Mutating a 94-residue minibinder against a polymer-forming protein from Sphingomonas

Target sequence (possibly one domain of the full protein): MAWQRMPMETWQNKIAVLVEALPDAALADLLSQIELVSPVLEPDDVSAGRHRGDVTIAGDYTPLTLLTLIEGDLSVAGQVSTQEVDGNDGHAALVVFGSLRCGSLLNDWGSRVVVTGDLIVGDWIYTAREESVLVVGGDLRAPVLVSGESAVEVGGAVDLEQGLGVIRRLGAPGGATVTPRYGWHALATLLALDPARATEEEEIVPLLEDRLYRTGSILP
Starting binder sequence: MKKYKGYLRLKETEDGRGYKLVVVAIEIEKDASGKIIRKRRLKRVEYLVSSREEAARLVKEIISRSPEAKVVRATRNRVYLSSPSEEDVLKLAE

Here is the predicted structure of the unmutated complex.
Amino acid sequence: MAWQRMPMETWQNKIAVLVEALPDAALADLLSQIELVSPVLEPDDVSAGRHRGDVTIAGDYTPLTLLTLIEGDLSVAGQVSTQEVDGNDGHAALVVFGSLRCGSLLNDWGSRVVVTGDLIVGDWIYTAREESVLVVGGDLRAPVLVSGESAVEVGGAVDLEQGLGVIRRLGAPGGATVTPRYGWHALATLLALDPARATEEEEIVPLLEDRLYRTGSILP
Amino acid sequence: MKKYKGYLRLKETEDGRGYKLVVVAIEIEKDASGKIIRKRRLKRVEYLVSSREEAARLVKEIISRSPEAKVVRATRNRVYLSSPSEEDVLKLAE
């Protein structure tokens, strides 16, 4: 069976074994330090599951279990969302031991996405509220990345057109960073935010949050 | 239908000497099918406390500020509340 539910502790143990086997020592070290299971969750309250092999989804994808492990590549034609997983409004974990391709990635409200390979996103990445985590072991490619209070770590190349927030280089001493080229004014213009409302950098996320949850996208 | 939620979350500080109590007031609107069509953070505050016992006392005080809010779920590190109005839920984050 490709999909299998399991206890939270079994899920954590399987990930620990996979992390130990990673050839990239910097990635393995980071993943051994990250709290993939939110510390505010109780074991009895979480669902966990695993898939062995590659996964291809023709539409949108929301994990079935609050804690989800995919041992293979994940390809999603539409949106990947860590929101509304198993009746929860965040704090999900999607861990891909492989690469992730998708149309858009919504990783918000304290959720964690880990991709040990490349993350290739056709339209946008949004990861803003409540200390969400995004870790990419390989290359990150997307036209737009919006981060806020989230940690974004990338091991390979970063290929963005526009963005808000800071990306940290995985394994670099001193926490080397990548800053989006154009800053928040260019992002606000690109995303057609009302200039009368988008008057400061701190207004960008609230405006996009309103659009995103109302329409399903940060794009106009 | 608009819903107003409070989230109280307890997190140990980086130095391990205390805890940070985070309080968030949030608006969620769902359509008839149950799909979220609006979600926004109304307000967020943080408190620094020295122990879990101090945190528990502060949680009780904070919940009492919002007399119409109801505890939906509570764990060791989280309290989830629902409130009938924006005005009431914002009292949690005073």

The target offers a largely acidic surface. Its loops contribute Glu42, Glu84, Asp89, Glu130, Glu131 and Glu149, and a helix adds Glu209 and Asp210. Among these charges sit the broad aromatic ring of Trp109 and a small nonpolar patch, Pro39 and Val40. The starting binder meets this surface mainly with its strands, which carry many Lys and Arg side chains. Both the structures and the binding outcomes below are computed; nothing has been measured in the lab. Each mutant is built from the template, meaning the best design so far, and replaces it only if predicted to bind better.

1. The predicted verdict on R41Y, a mutation in binder strand 3, is reduced binding, by a plain margin. In the template, Arg41 forms salt bridges with target Glu130 and Glu149 and packs against Trp109 and Arg129, while its backbone hydrogen-bonds to Glu209. The model does not place the mutant reliably, so Tyr41's own contacts cannot be read. A likely reason for the loss is that Tyr has no positive charge to offer the two glutamates. The template stays as it was.

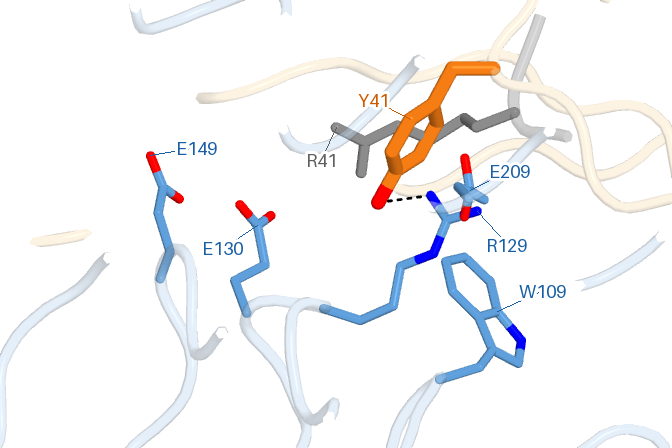
R41Y in close-up, with the old side chain in gray, the new one in orange and target residues Trp109, Arg129, Glu130, Glu149 and Glu209 in blue. These views use one predicted model apiece and draw its polar contacts as dashes; some don't hold up in repeat predictions, and the text doesn't count them.

2. K39Y + R73L + N77H in the binder: likely a poorer binder than the template, again plainly so. Lys39 packs on target Trp109 and Tyr213, and its side chain hydrogen-bonds to the backbone of Asp89. Arg73, in strand 4, has a salt bridge with Asp45, and Asn77, in a loop, reaches the backbone of Pro39 and packs on Val40. The mutant's pose is too uncertain to show what replaces these contacts. Two positive charges disappear beside an acidic surface, which may contribute, but the three mutations cannot be separated. The template is unchanged.

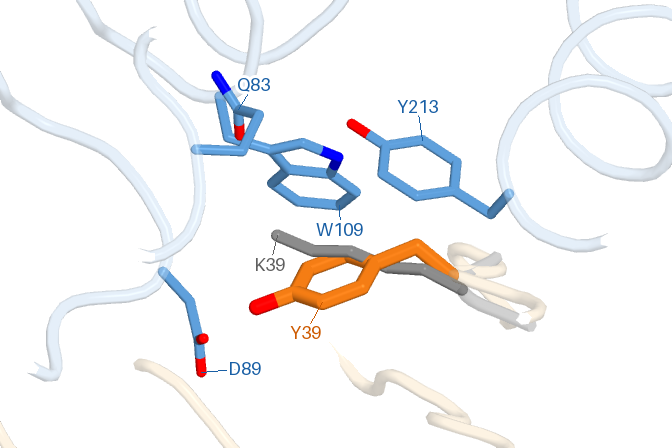
K39Y laid onto the earlier design's pose, near target residues Gln83, Asp89, Trp109 and Tyr213.

3. I26M + R38Y + R73M is likely, relative to the template, detrimental to binding the target, to a plain degree. Ile26, in strand 2, packs on target Trp109; Arg38 and Arg73 form salt bridges with Asp210 and Asp45. Once more the model gives no dependable placement for the new side chains. Neither Tyr38 nor Met73 can form a salt bridge, a plausible cost, though the share of each mutation is unknown. The template carries on unaltered.

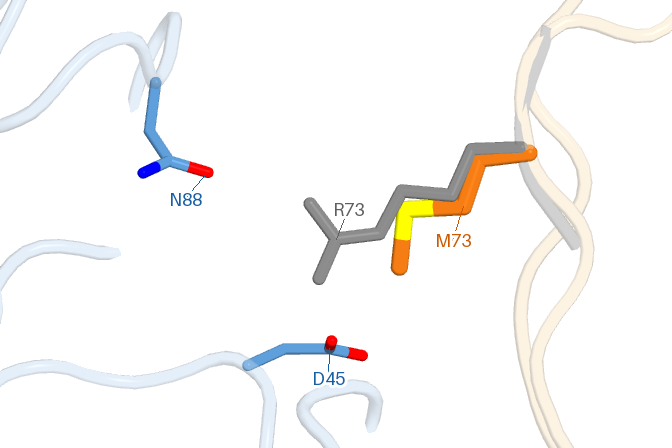
R73M laid onto the earlier design's pose, near target residues Asp45 and Asn88.

4. The predicted verdict on I26A + R73H + R78Q is improved binding, by a large margin. Ala26 still packs on target Trp109 despite its smaller size, and Gln78, in strand 5, still packs on Val40 as Arg78 did. His73 gives up the salt bridge with Asp45 and comes only marginally near Val40. Elsewhere, Lys39 gains a hydrogen bond to Gln83. These modest changes do not explain so large a gain, and no single mutation can be credited. All three are carried into the new template.

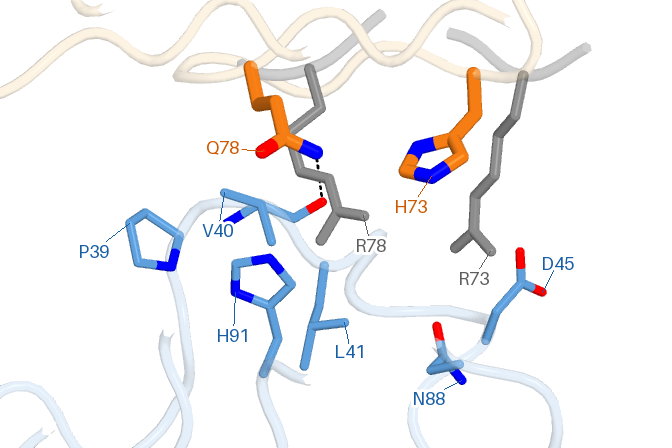
R78Q and R73H in close-up, with target residues Pro39, Val40, Leu41, Asp45, Asn88 and His91.

5. K5L in the binder: likely a poorer binder than the template, by a plain margin. Lys5, in strand 1, has a salt bridge with target Asp89; Leu5 makes only slight contact there. Lys3 picks up a salt bridge with Asp89, but the model loses those from Arg38 to Asp210 and from Arg44 to Glu130, along with the hydrogen bond from Arg41's backbone to Glu209. The simplest inference is that an uncharged side chain is a poor partner for Asp89. The mutation is not kept.

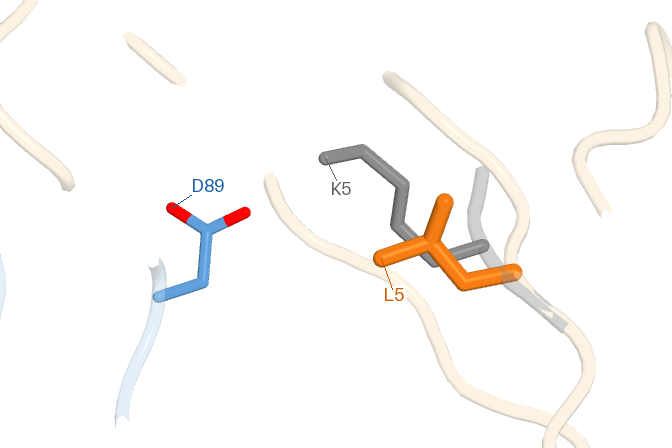
K5L in close-up, with target residue Asp89.

6. V24K is likely, relative to the template, detrimental to binding the target, and strongly so. Val24, in strand 2, packs on target Trp109. No trustworthy pose emerges for the mutant, so where Lys24 points is unknown. Probably a long, charged side chain is a poor substitute for a compact nonpolar one at this spot. The template keeps Val24.

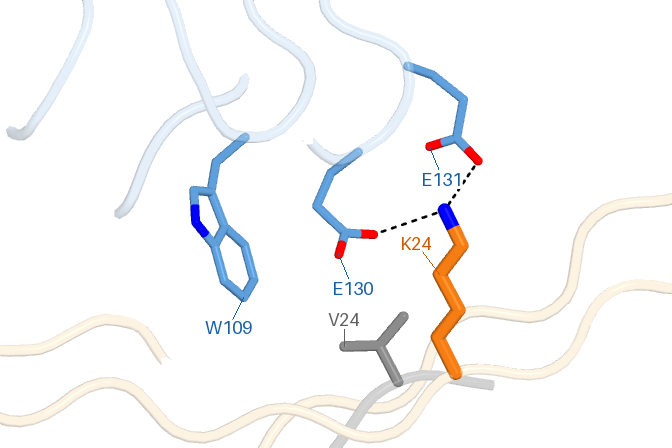
V24K in close-up, with target residues Trp109, Glu130 and Glu131.

7. The predicted verdict on Y80I is improved binding, by a plain margin. Tyr80, in strand 5, has only a marginal contact with target Asp89, and Ile80 has no lasting contact with the target at all. Around it, Tyr7 now packs on Asp89 and hydrogen-bonds to it, and Thr75's side chain hydrogen-bonds to the backbone of Val40. In exchange, Ile28 and Lys30 lose their contacts with Asp89. Any benefit therefore seems indirect, and the contacts do not settle its cause. Y80I joins the template.

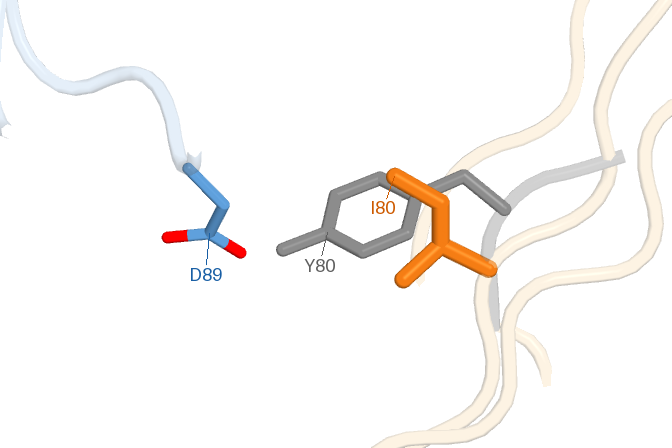
Y80I in close-up, with target residue Asp89.

8. I37V + R40E + R44L in the binder: likely a far poorer binder than the template. All three positions lie in strand 3. Ile37 lightly touches target Tyr213 and Arg214, Arg40 lightly touches Trp109, Glu209 and Asp210, and Arg44 has a salt bridge with Glu130. The mutant's contacts cannot be resolved. Glu40 would bring a negative charge towards Glu209 and Asp210, so repulsion is a reasonable suspect, though not an isolated one. The template stands.

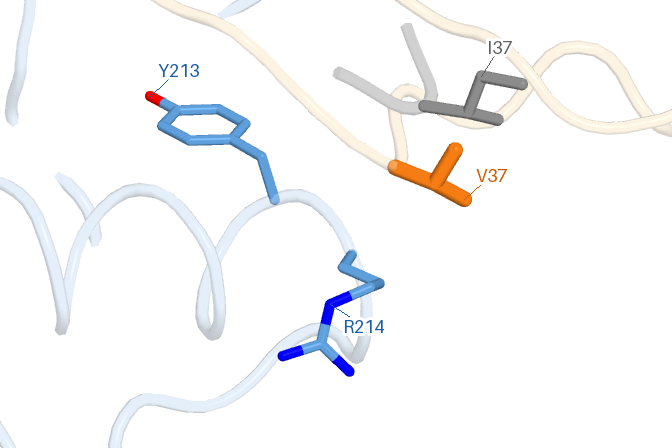
I37V in close-up, with target residues Tyr213 and Arg214.

9. K5F + R38A + K39E is likely, relative to the template, highly detrimental to binding the target. The binder settles into a different pose. Phe5 packs on target Glu130 instead of pairing with Asp89, Ala38 has no stable contact in place of Arg38's salt bridge with Asp210, and Glu39 packs on Pro39 and forms a salt bridge with Arg112. Removing three positive charges from an acidic interface probably undermines the original pose, and one new salt bridge does not appear to compensate. None of the three is retained.

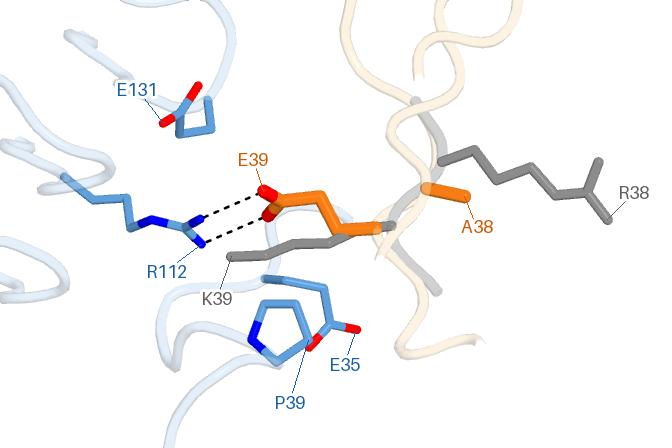
K39E and R38A in the new pose, with the old binder laid onto it, near target residues Glu35, Pro39, Arg112 and Glu131.

10. The predicted verdict on T75S, a mutation in strand 4, is essentially unchanged binding. Thr75 packs on target Glu42, and its side chain hydrogen-bonds to the backbone of Val40. Ser75 still packs on Glu42 but hydrogen-bonds to Glu42 itself, while Tyr7 no longer packs on Asp89. Both side chains carry a hydroxyl, which likely explains why the swap is tolerated. With no gain, the template keeps Thr75.

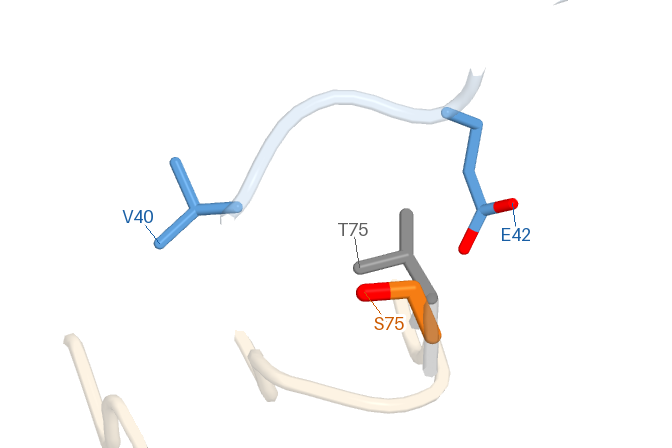
T75S in close-up, with target residues Val40 and Glu42.

11. R9F in the binder: likely a far poorer binder than the template. Arg9, in strand 1, has a salt bridge with target Glu130 and packs on Val40. Phe9 packs on Glu130 and Glu131 instead, and the pose shifts. Tyr7 moves from Asp89 to Trp109, and Lys20 loses its salt bridge with Glu131, while Lys30 gains one with Asp89 and Ile36 packs there too. An aromatic ring cannot neutralize a glutamate's charge, which probably matters here. Arg9 remains in the template.

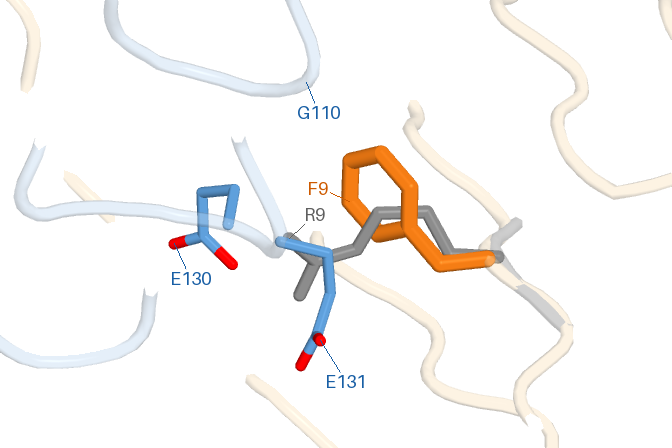
R9F in the shifted pose, with the old binder laid onto it, near target residues Gly110, Glu130 and Glu131.

12. Y7R + K35R + T75M is likely, relative to the template, highly detrimental to binding the target. Tyr7 packs on and hydrogen-bonds to target Asp89, Lys35 sits in a loop at the margin of Glu84, and Thr75 contacts Val40 and Glu42. The prediction is too unsure to reveal new contacts. Met75 lacks the hydroxyl that Thr and Ser share, a possible factor, but this trio does not isolate it. The template is retained.

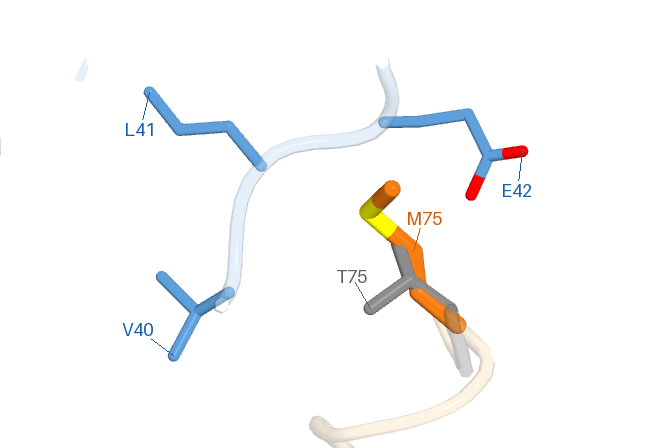
T75M laid onto the earlier design's pose, near target residues Val40, Leu41 and Glu42.

13. The predicted verdict on K35Y + I37T + E46K is reduced binding, by a plain margin. The pose changes again. Tyr35 packs on target Ala151, Glu153 and Arg168, away from Glu84, and Thr37 has no steady contact. Glu46, which lies near the like-charged Glu131 in the template, becomes a Lys that packs on and forms a salt bridge with Glu42. That charge swap looks sensible locally, yet the new pose as a whole is predicted to be weaker, and the contacts do not say which mutation is responsible. The template does not change.

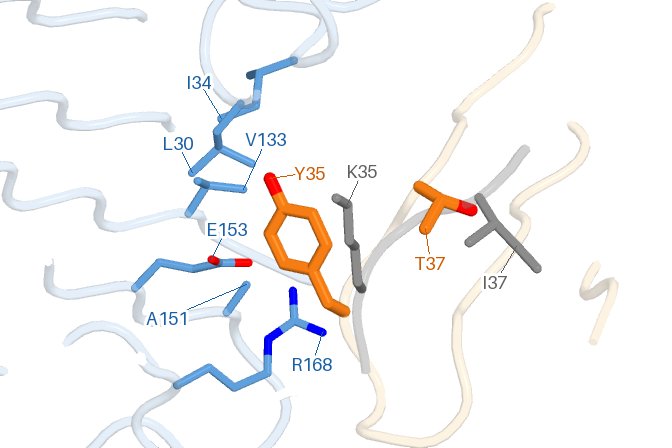
K35Y and I37T in the new pose, with the old binder laid onto it, near target residues Leu30, Ile34, Val133, Ala151, Glu153 and Arg168.

14. Q78R + I80Y + K91R in the binder: likely a far poorer binder than the template. The first two restore the starting residues; the third lies in helix 2, where neither Lys nor Arg has a steady target contact. Arg78 hydrogen-bonds to the backbone of target Gly110 and Glu131, and Tyr80 packs on His91. The pose shifts: Arg9 gains a salt bridge with Glu131 but leaves Val40, and Tyr7 loses Asp89. The new contacts do not explain the drop, though it agrees with the earlier gains from mutants containing Gln78 and Ile80. The template keeps both.

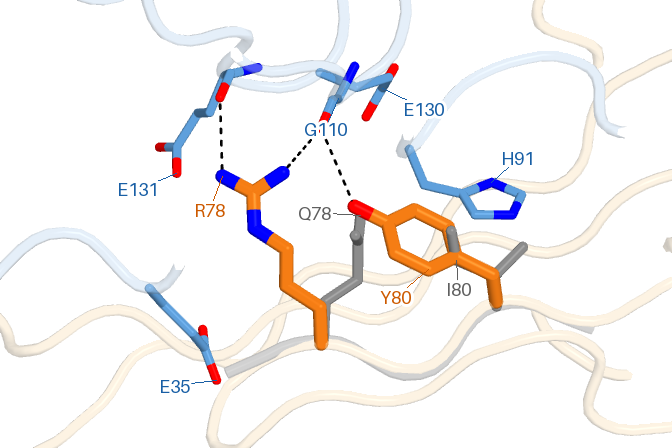
Q78R and I80Y in the shifted pose, with the old binder laid onto it, near target residues Glu35, His91, Gly110, Glu130 and Glu131.

15. K20R is likely, relative to the template, neutral for binding the target. Lys20, in strand 2, has a salt bridge with target Glu131, and Arg20 preserves it; Lys11 also comes to pack on Pro39. Keeping the positive charge is the likely reason little changes. The template keeps Lys20.

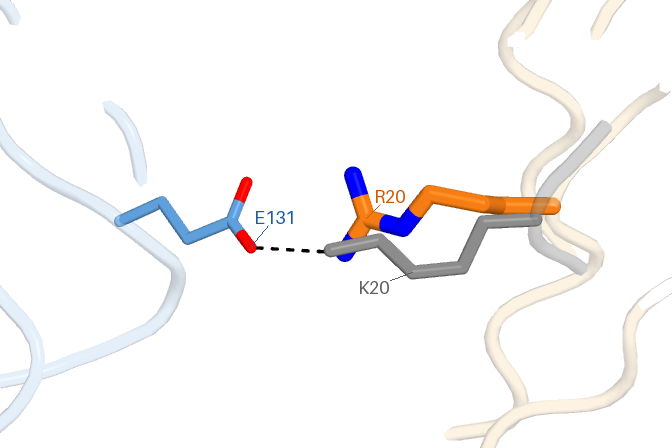
K20R in close-up, with target residue Glu131.

16. The predicted verdict on K11H is essentially unchanged binding. Lys11, in strand 1, has a salt bridge with target Glu131, whereas His11 only grazes Pro39 and Val40. Lys20 also pairs with Glu131 in the template, which may be why losing one partner costs so little. Lys11 stays.

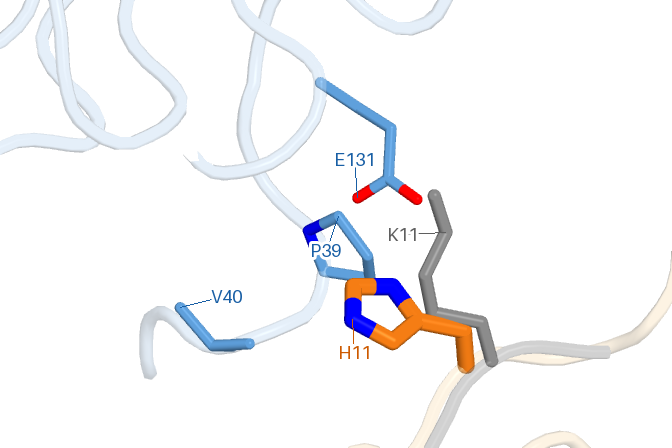
K11H in close-up, with target residues Pro39, Val40 and Glu131.

The best design overall is the starting binder with I26A, R73H, R78Q and Y80I, and it is predicted to bind far better than the start.

Final binder sequence: MKKYKGYLRLKETEDGRGYKLVVVAAEIEKDASGKIIRKRRLKRVEYLVSSREEAARLVKEIISRSPEAKVVHATRNQVILSSPSEEDVLKLAE

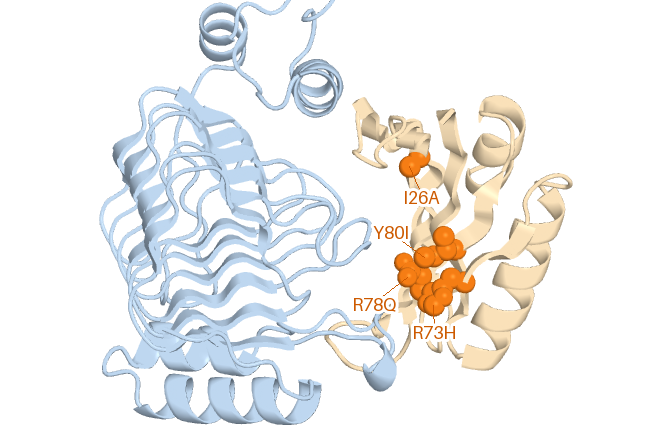
The whole final complex, with the target in pale blue, the binder in pale orange and the side chains that differ from the start as orange spheres.

What this target wants, as far as the predictions go, is positive charge placed against its acidic residues. The clearest cases are Lys5 facing Asp89, Arg9 facing Glu130, and Arg41 facing Glu130 and Glu149, since each loses predicted binding when replaced alone by an uncharged side chain. Arg38, Lys39 and Arg44 probably belong with them, but were only changed in groups. The rule has limits: position 11 tolerates His, and the gain that came with R73H suggests that the salt bridge to Asp45 is dispensable. At position 20, Lys and Arg serve equally well.

Against Trp109, the predictions favor a compact nonpolar side chain at position 24, where Lys fares badly, and are compatible with Ala at 26. Position 75 accepts Thr or Ser, both small and able to hydrogen-bond. Gln78 suits the binder edge near Val40, though it was never tested alone, and Ile is preferred over Tyr at position 80 for reasons the contacts leave open. The main things to avoid are uncharged replacements at positions 5, 9 and 41 and, more tentatively, new acidic side chains in strand 3, where the target is already negative.